The target is a HIT-like protein from Bacillota, possibly a single domain of it.

Target sequence: MCLICDNQLFHGYTLFLYKHHGDKTELFHLDPTERAKFLEEMTIVAEAVSRAFGAEKINYELLGMGDAHLHWHLLPRVNGDIENYGNNGRGPVWWYPMEKMYSDDNKPSEEQLADMKSRLLE

Starting design, a 69-residue minibinder: QLPNRLFKYVDLVVLPNGDRVVTIDAEDENGNPLGTVIKRRAAGSTRWEVLSAKLDFKDPALQRAFERR

A model of the two together, with the target as the first chain:
Amino acid sequence: MCLICDNQLFHGYTLFLYKHHGDKTELFHLDPTERAKFLEEMTIVAEAVSRAFGAEKINYELLGMGDAHLHWHLLPRVNGDIENYGNNGRGPVWWYPMEKMYSDDNKPSEEQLADMKSRLLE
Amino acid sequence: QLPNRLFKYVDLVVLPNGDRVVTIDAEDENGNPLGTVIKRRAAGSTRWEVLSAKLDFKDPALQRAFERR
Repeated sequence: MCLICDNQLFHGYTLFLYKHHGDKTELFHLDPTERAKFLEEMTIVAEAVSRAFGAEKINYELLGMGDAHLHWHLLPRVNGDIENYGNNGRGPVWWYPMEKMYSDDNKPSEEQLADMKSRLLE
Repeated sequence: QLPNRLFKYVDLVVLPNGDRVVTIDAEDENGNPLGTVIKRRAAGSTRWEVLSAKLDFKDPALQRAFERR
């Protein structure tokens, strides 16, 4: 299940959620077949994100300290996107100030959101 | 962090010959069904091929943007 994030500082930033709710909150809780399917589906989405938004790299994050439900953060990265922050933008993205990252300037408009969805469907 | 940005459901099927078929059920910003895209990636290929795309964007400007791609 794919969601486009309200934070588009990393243009194309997408969440990929595990489709079942319940007590399976770790990758090792999934049966090997189900885990393989979930991971392959995540990589298909990541490839679409990379092509649609011209990512030089995808940063993949599976955290869970906030929402324990299995969800991948797919962060499209390009050189210079976090100018001179962290290890010159090479560190984890959360080294960038959260208030700047989630400012209204980074929230997509309805037209931008529709364009992003159309790119991801190609 | 989880707004009304729900966009698509992705389901992968790996065929016996190794081909990957992905079904994408798309939704608009209000959660209304837009339709379905079906893509195939042949075994050993790096390219996705669209088998079917039946989408209905209610906004004509958005429909035109999608069709130009």

The binder's first strand pairs through F7 with target C2 and runs on toward the target helix bearing E40, E41 and I44. The binder's own helix lies against the target's C-terminal helix, around S118 and L121. All structures and binding outcomes here are computed, not measured. Each variant is compared with the baseline, the best design so far, and substitutions always refer to the binder.

## Variant 1

R20W and R41Q replace arginines that form salt bridges with target E40 and E47, respectively. The pair is predicted to impair binding. No reliable pose emerges; losing two charges that complement an acidic helix is a plausible cause.

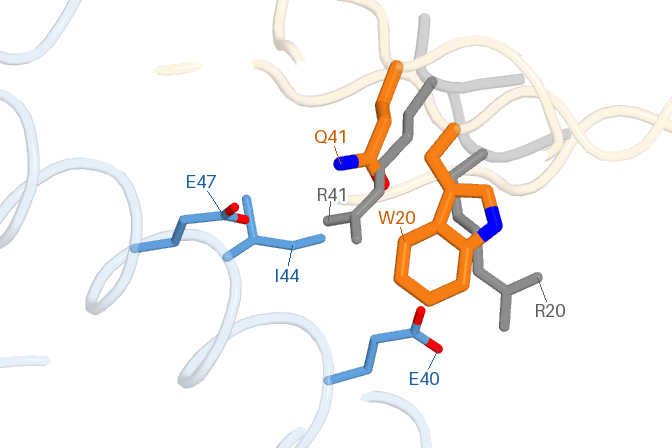
R20W and R41Q near target E40, I44 and E47, overlaid on the earlier pose, with old side chains gray, new ones orange and target residues blue. Dashes in these pictures mark polar contacts in a single prediction; some don't hold up in repeat predictions, and the text doesn't count them.

## Variant 2

D11R reverses a charge paired with target K37, and R69L removes salt bridges to target D115 and E122. Predicted affinity decreases. The binder cannot be placed with confidence, and either lost pairing could be responsible.

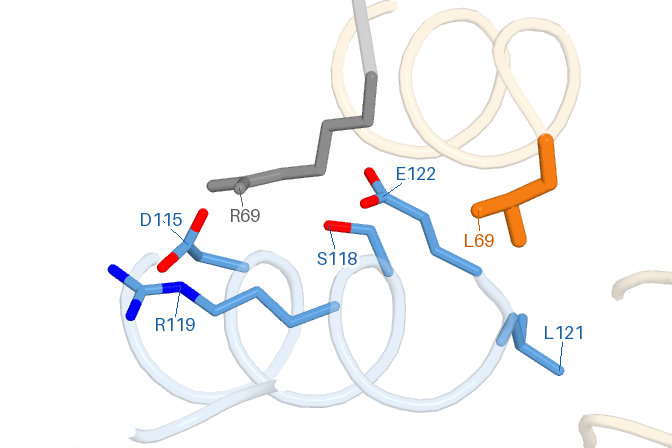
R69L near target D115, S118 and E122, overlaid on the earlier pose.

## Variant 3

L6F enlarges a residue resting on target M1 and L3. Predicted binding is essentially unchanged. The ring only grazes target C2 and L3, so its extra bulk apparently adds little.

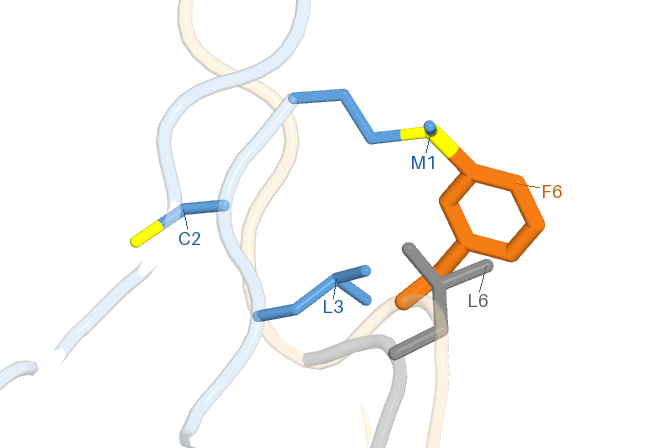
L6F beside target M1, C2 and L3.

## Variant 4

K8D changes a residue whose backbone pairs with target C2, and Y9I one that touches target M1. Together they are predicted to be harmless, and the baseline stays. The pose shifts: D8 hydrogen-bonds to the target M1 backbone and I9 reaches target F16 and E41, while R5 loses its salt bridge to target D6. Gains and losses may cancel.

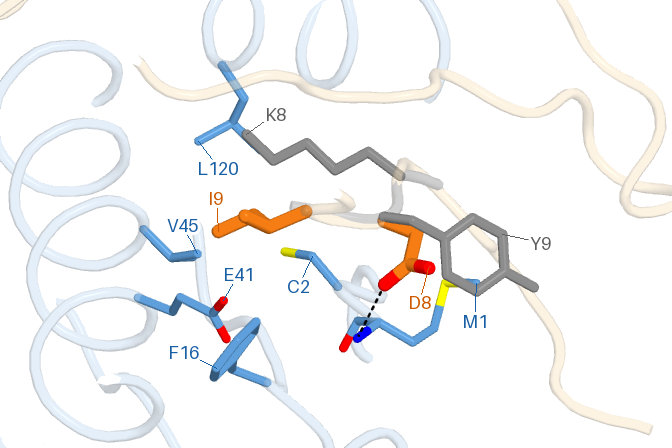
K8D and Y9I with target M1, C2, F16 and E41.

## Variant 5

N4Y alters a position without steady target contact, and F66Y adds a hydroxyl to a ring lying on target S118 and L121. The calculation favors this variant, which becomes the baseline. Y4 pairs its backbone with target I4 and covers target C5, D6 and L113, while Y66 keeps the old contacts. Longer strand pairing may explain the gain, although neither substitution is tested alone.

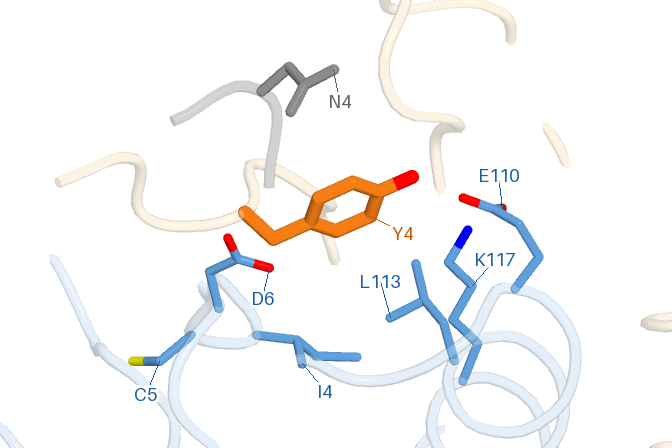
N4Y near target I4, C5, D6 and L113, with the old binder overlaid on the new pose.

## Variant 6

L6I swaps in an isomer of a residue that now leans on target K117. Predicted affinity holds steady, so L6 stays. The isoleucine meets target L3 instead, suggesting some tolerance among hydrophobic shapes here.

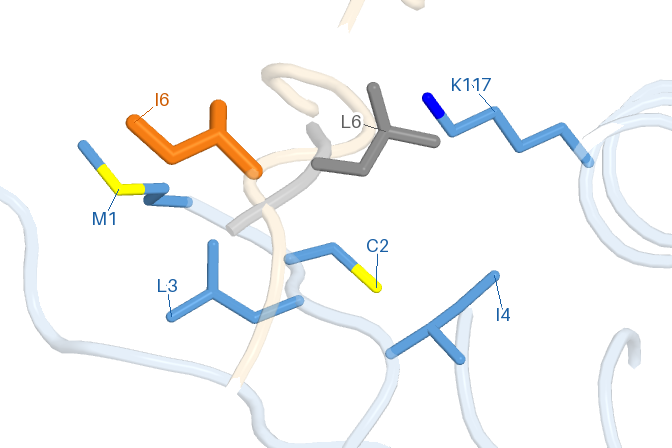
L6I near target L3 and K117.

## Variant 7

L12F enlarges a residue set against target E40, E41 and I44, and Y66T removes the ring on target S118 and L121. The result is a poorer predicted binder. Its pose is uncertain, so crowding at 12 and lost coverage at 66 remain conjectures.

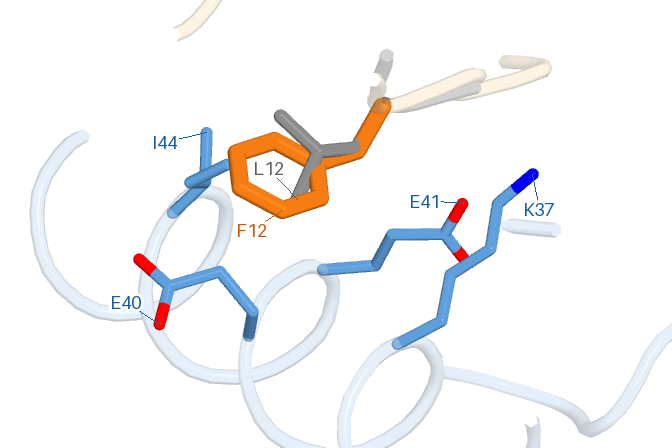
L12F with target E40, E41 and I44.

## Variant 8

R5P and A61R change residues with only glancing contacts, the first with target L3 and I4 and the second with target A114. They are predicted to improve binding, and both are carried forward. The P5 backbone hydrogen-bonds to target K117, L6 gains backbone pairing with target C2, and R61 brushes target E111. A better-seated strand or added charge near glutamates could account for this.

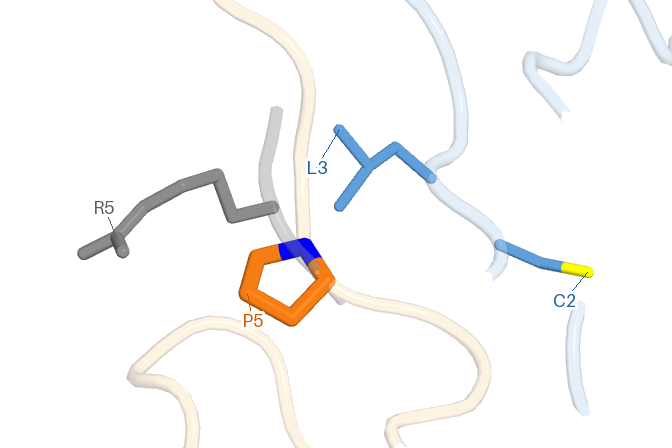
R5P beside target C2 and L3.

## Variant 9

L12F returns at the site on target E40, E41 and I44, now with E29D, which shortens an acid close to target E110. Predicted affinity decreases sharply. F12 retains those neighbors and D29 gains a salt bridge with target K117, so their contacts do not explain the drop. Both L12F variants are disfavored, hinting that a ring fits poorly here.

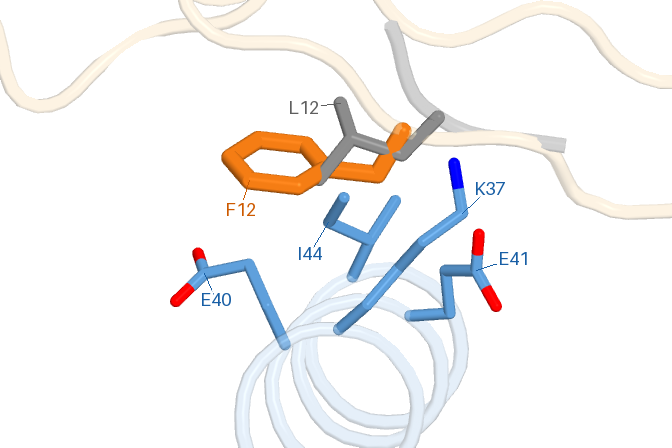
L12F against target K37, E40, E41 and I44.

## Variant 10

P5R restores arginine where the backbone bonds to target K117, Y9I replaces a residue now lacking steady contact, and Y66W enlarges the ring on target S118 and L121. The trio is predicted to be helpful and forms the new baseline. R5 lies on target M1 and L3, I9 on target F16, E41 and I44, and W66 extends to target E122. More buried nonpolar surface is a likely reason, although Y9I brought no net gain alongside K8D.

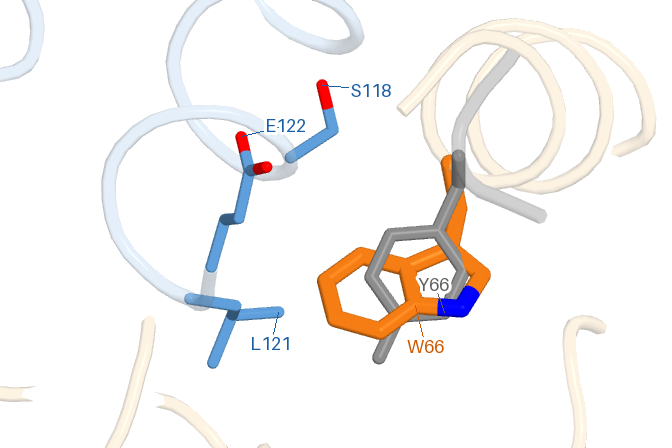
Y66W over target S118, L121 and E122.

## Variant 11

V37A and A65G trim residues that skim the target's C-terminal helix, while K39F removes hydrogen bonds to the backbone of target L120 and E122. The calculation strongly disfavors the combination. No dependable pose results. Lost hydrogen bonds, a weakened binder sheet or a helix loosened by glycine could each contribute.

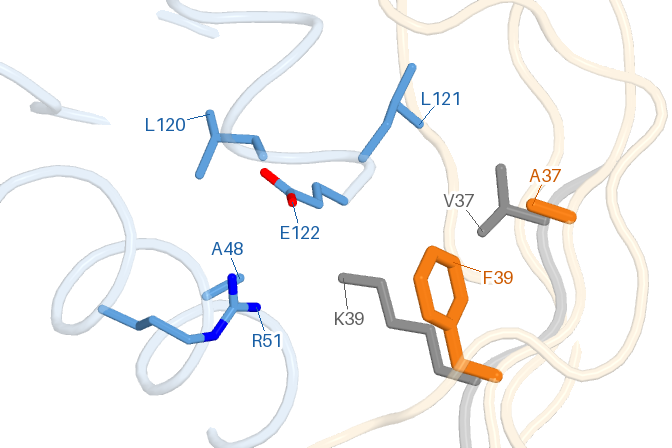
K39F and V37A near target R51, L120, L121 and E122, overlaid on the earlier pose.

## Variant 12

P3A replaces a proline touching target L3. Predicted affinity increases, and A3 joins the baseline. Alanine keeps that contact, while neighboring L2 now pairs backbone to backbone with target D6. Proline is a poor strand residue, so its removal probably lets the pairing extend.

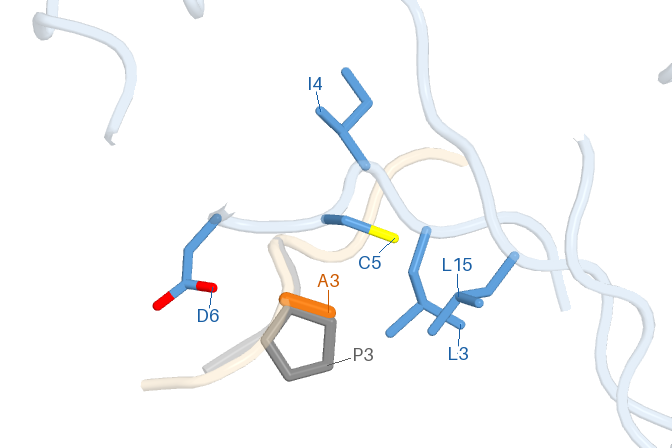
P3A beside target L3, I4, C5 and D6.

## Variant 13

F7Y adds a hydroxyl to the ring among target C2, V45 and L121, and V22F enlarges a residue on target I44. This is a much poorer predicted binder. Y7 loses target V45, and F22 stays on target I44 while I9 loses it. A hydroxyl in a nonpolar site and crowding from the added ring are both plausible causes.

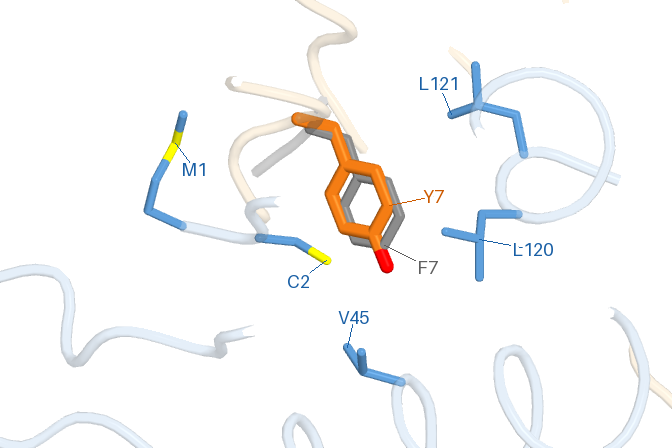
F7Y among target C2, V45, L120 and L121.

## Variant 14

R5M changes a residue on target M1, and W66I removes the ring spanning target S118, L121 and E122. The pair is predicted to impair binding severely. M5 contacts target M1 and L3, but I66 scarcely reaches target S118. With the Y66T variant, this suggests that position 66 needs a broad aromatic face, though neither case isolates it.

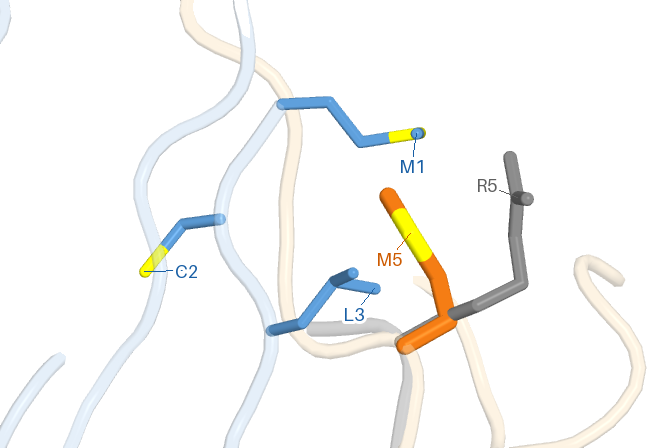
R5M beside target M1, C2 and L3.

## Variant 15

F7L shrinks the residue among target C2, V45 and L121, and R64N changes one that just brushes target E111. Predicted affinity falls steeply. L7 keeps its backbone pairing but misses target V45, and N64 has no steady partner. Both replacements of F7 lose that valine contact, so phenylalanine may fit this site best.

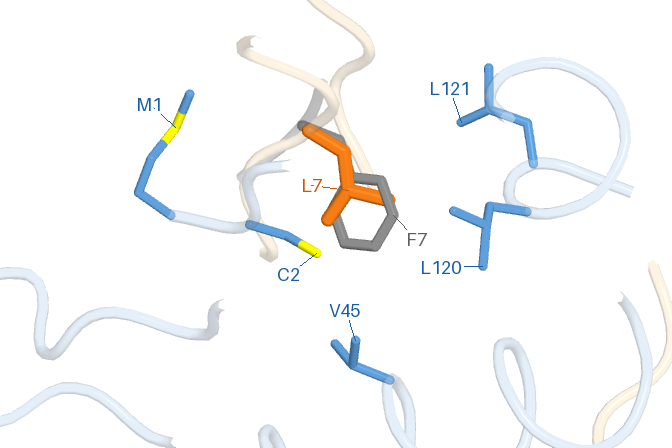
F7L among target C2, V45, L120 and L121.

## Variant 16

W48S removes a loop ring covering target I44 and E47. It is predicted to be harmful. Serine makes only faint contact with target E47, and I9 also leaves target I44, which probably exposes this hydrophobic patch.

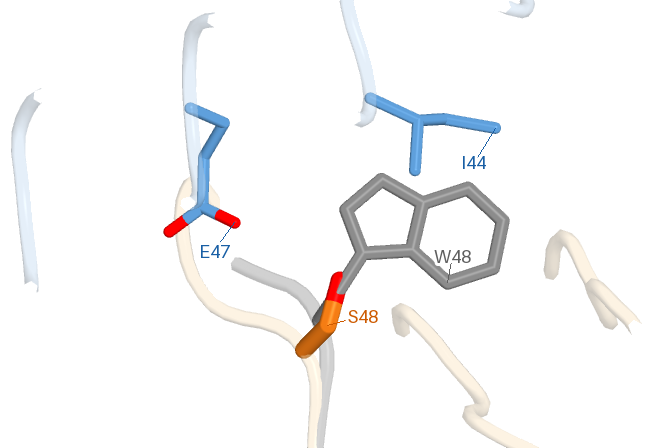
W48S beside target I44 and E47.

## Variant 17

L55F enlarges a residue in marginal contact with target L121. The substitution is disfavored by the calculation. F55 sits more fully on that leucine and new hydrogen bonds appear nearby, so the contacts leave the decline unexplained.

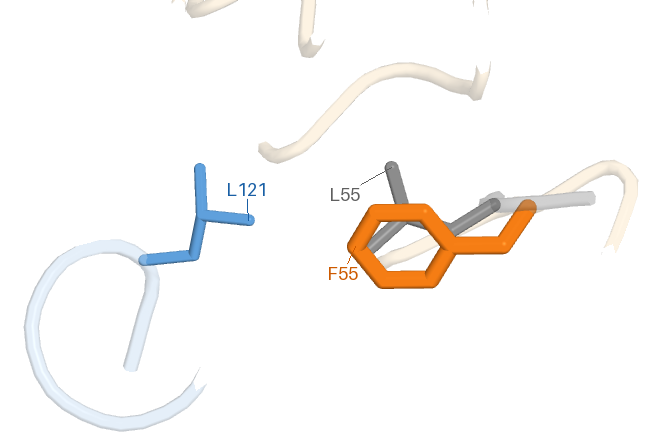
L55F beside target L121.

## Variant 18

R5N changes the residue on target M1, L6Y one nestled among target K117, L120 and L121, and R47N one grazing target E47. Together they are predicted to be very harmful. N5 and Y6 both hydrogen-bond to target K117, but Y6 loses target L121, N47 makes no steady contact, and I9 and V22 leave target I44. The new polar contacts may not repay the lost nonpolar ones.

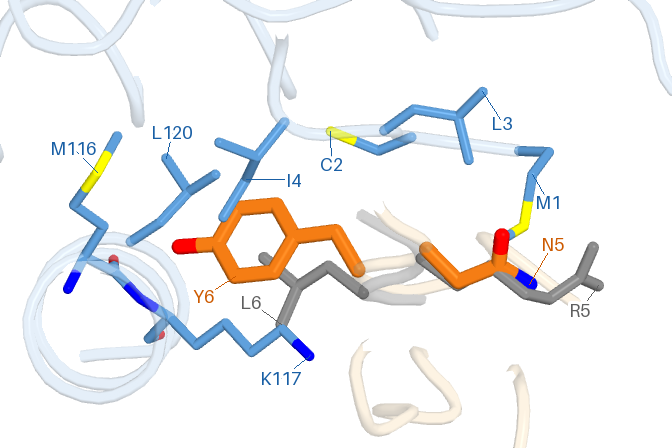
L6Y and R5N near target M1, C2, K117 and L120.

## Variant 19

I9A truncates the residue touching target F16, E41 and I44. Predicted affinity decreases. Alanine holds none of these contacts, and F7 loses target V45, suggesting that isoleucine fills this site and helps seat the strand.

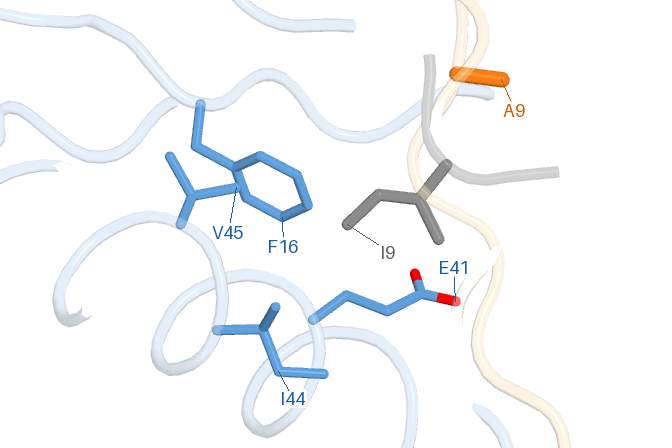
I9A near target F16, E41, I44 and V45.

## What the target wants

Variant 12 is the best design overall, with a confidently modelled interface and far better predicted binding than the start. It carries P3A, N4Y, Y9I, A61R and F66W.

Final sequence: QLAYRLFKIVDLVVLPNGDRVVTIDAEDENGNPLGTVIKRRAAGSTRWEVLSAKLDFKDPRLQRAWERR

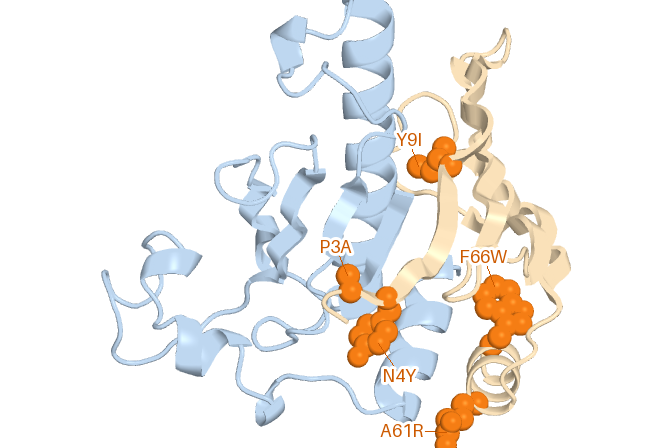
The final complex, with the target pale blue, the binder pale orange and side chains that differ from the start as orange spheres.

The predictions favor a binder strand that pairs with target C2, I4 and D6, with alanine rather than proline at 3; proline at 5 was tolerated. They favor hydrophobic coverage from I9 on target F16 and I44 and from W48 on target I44, each supported by a single substitution. Evidence from combined substitutions also points to Y4 against target L113, F7 between target V45 and L121, leucine at 12, and a large aromatic at 66 over target S118 and L121.

Around these contacts, the favored designs keep basic residues: R20 and R41 facing target E40, R61 facing target E110 and E111, R69 facing target D115 and E122, and K39 bonding to the target's C-terminal backbone. The calculations argue against shrinking positions 9, 48 or 66 and, more tentatively, against replacing F7 or stripping those charges. Extra bulk alone is not rewarded: phenylalanine is predicted to be neutral at 6 and harmful at 55, and it appears only in disfavored variants at 12, 22 and 39.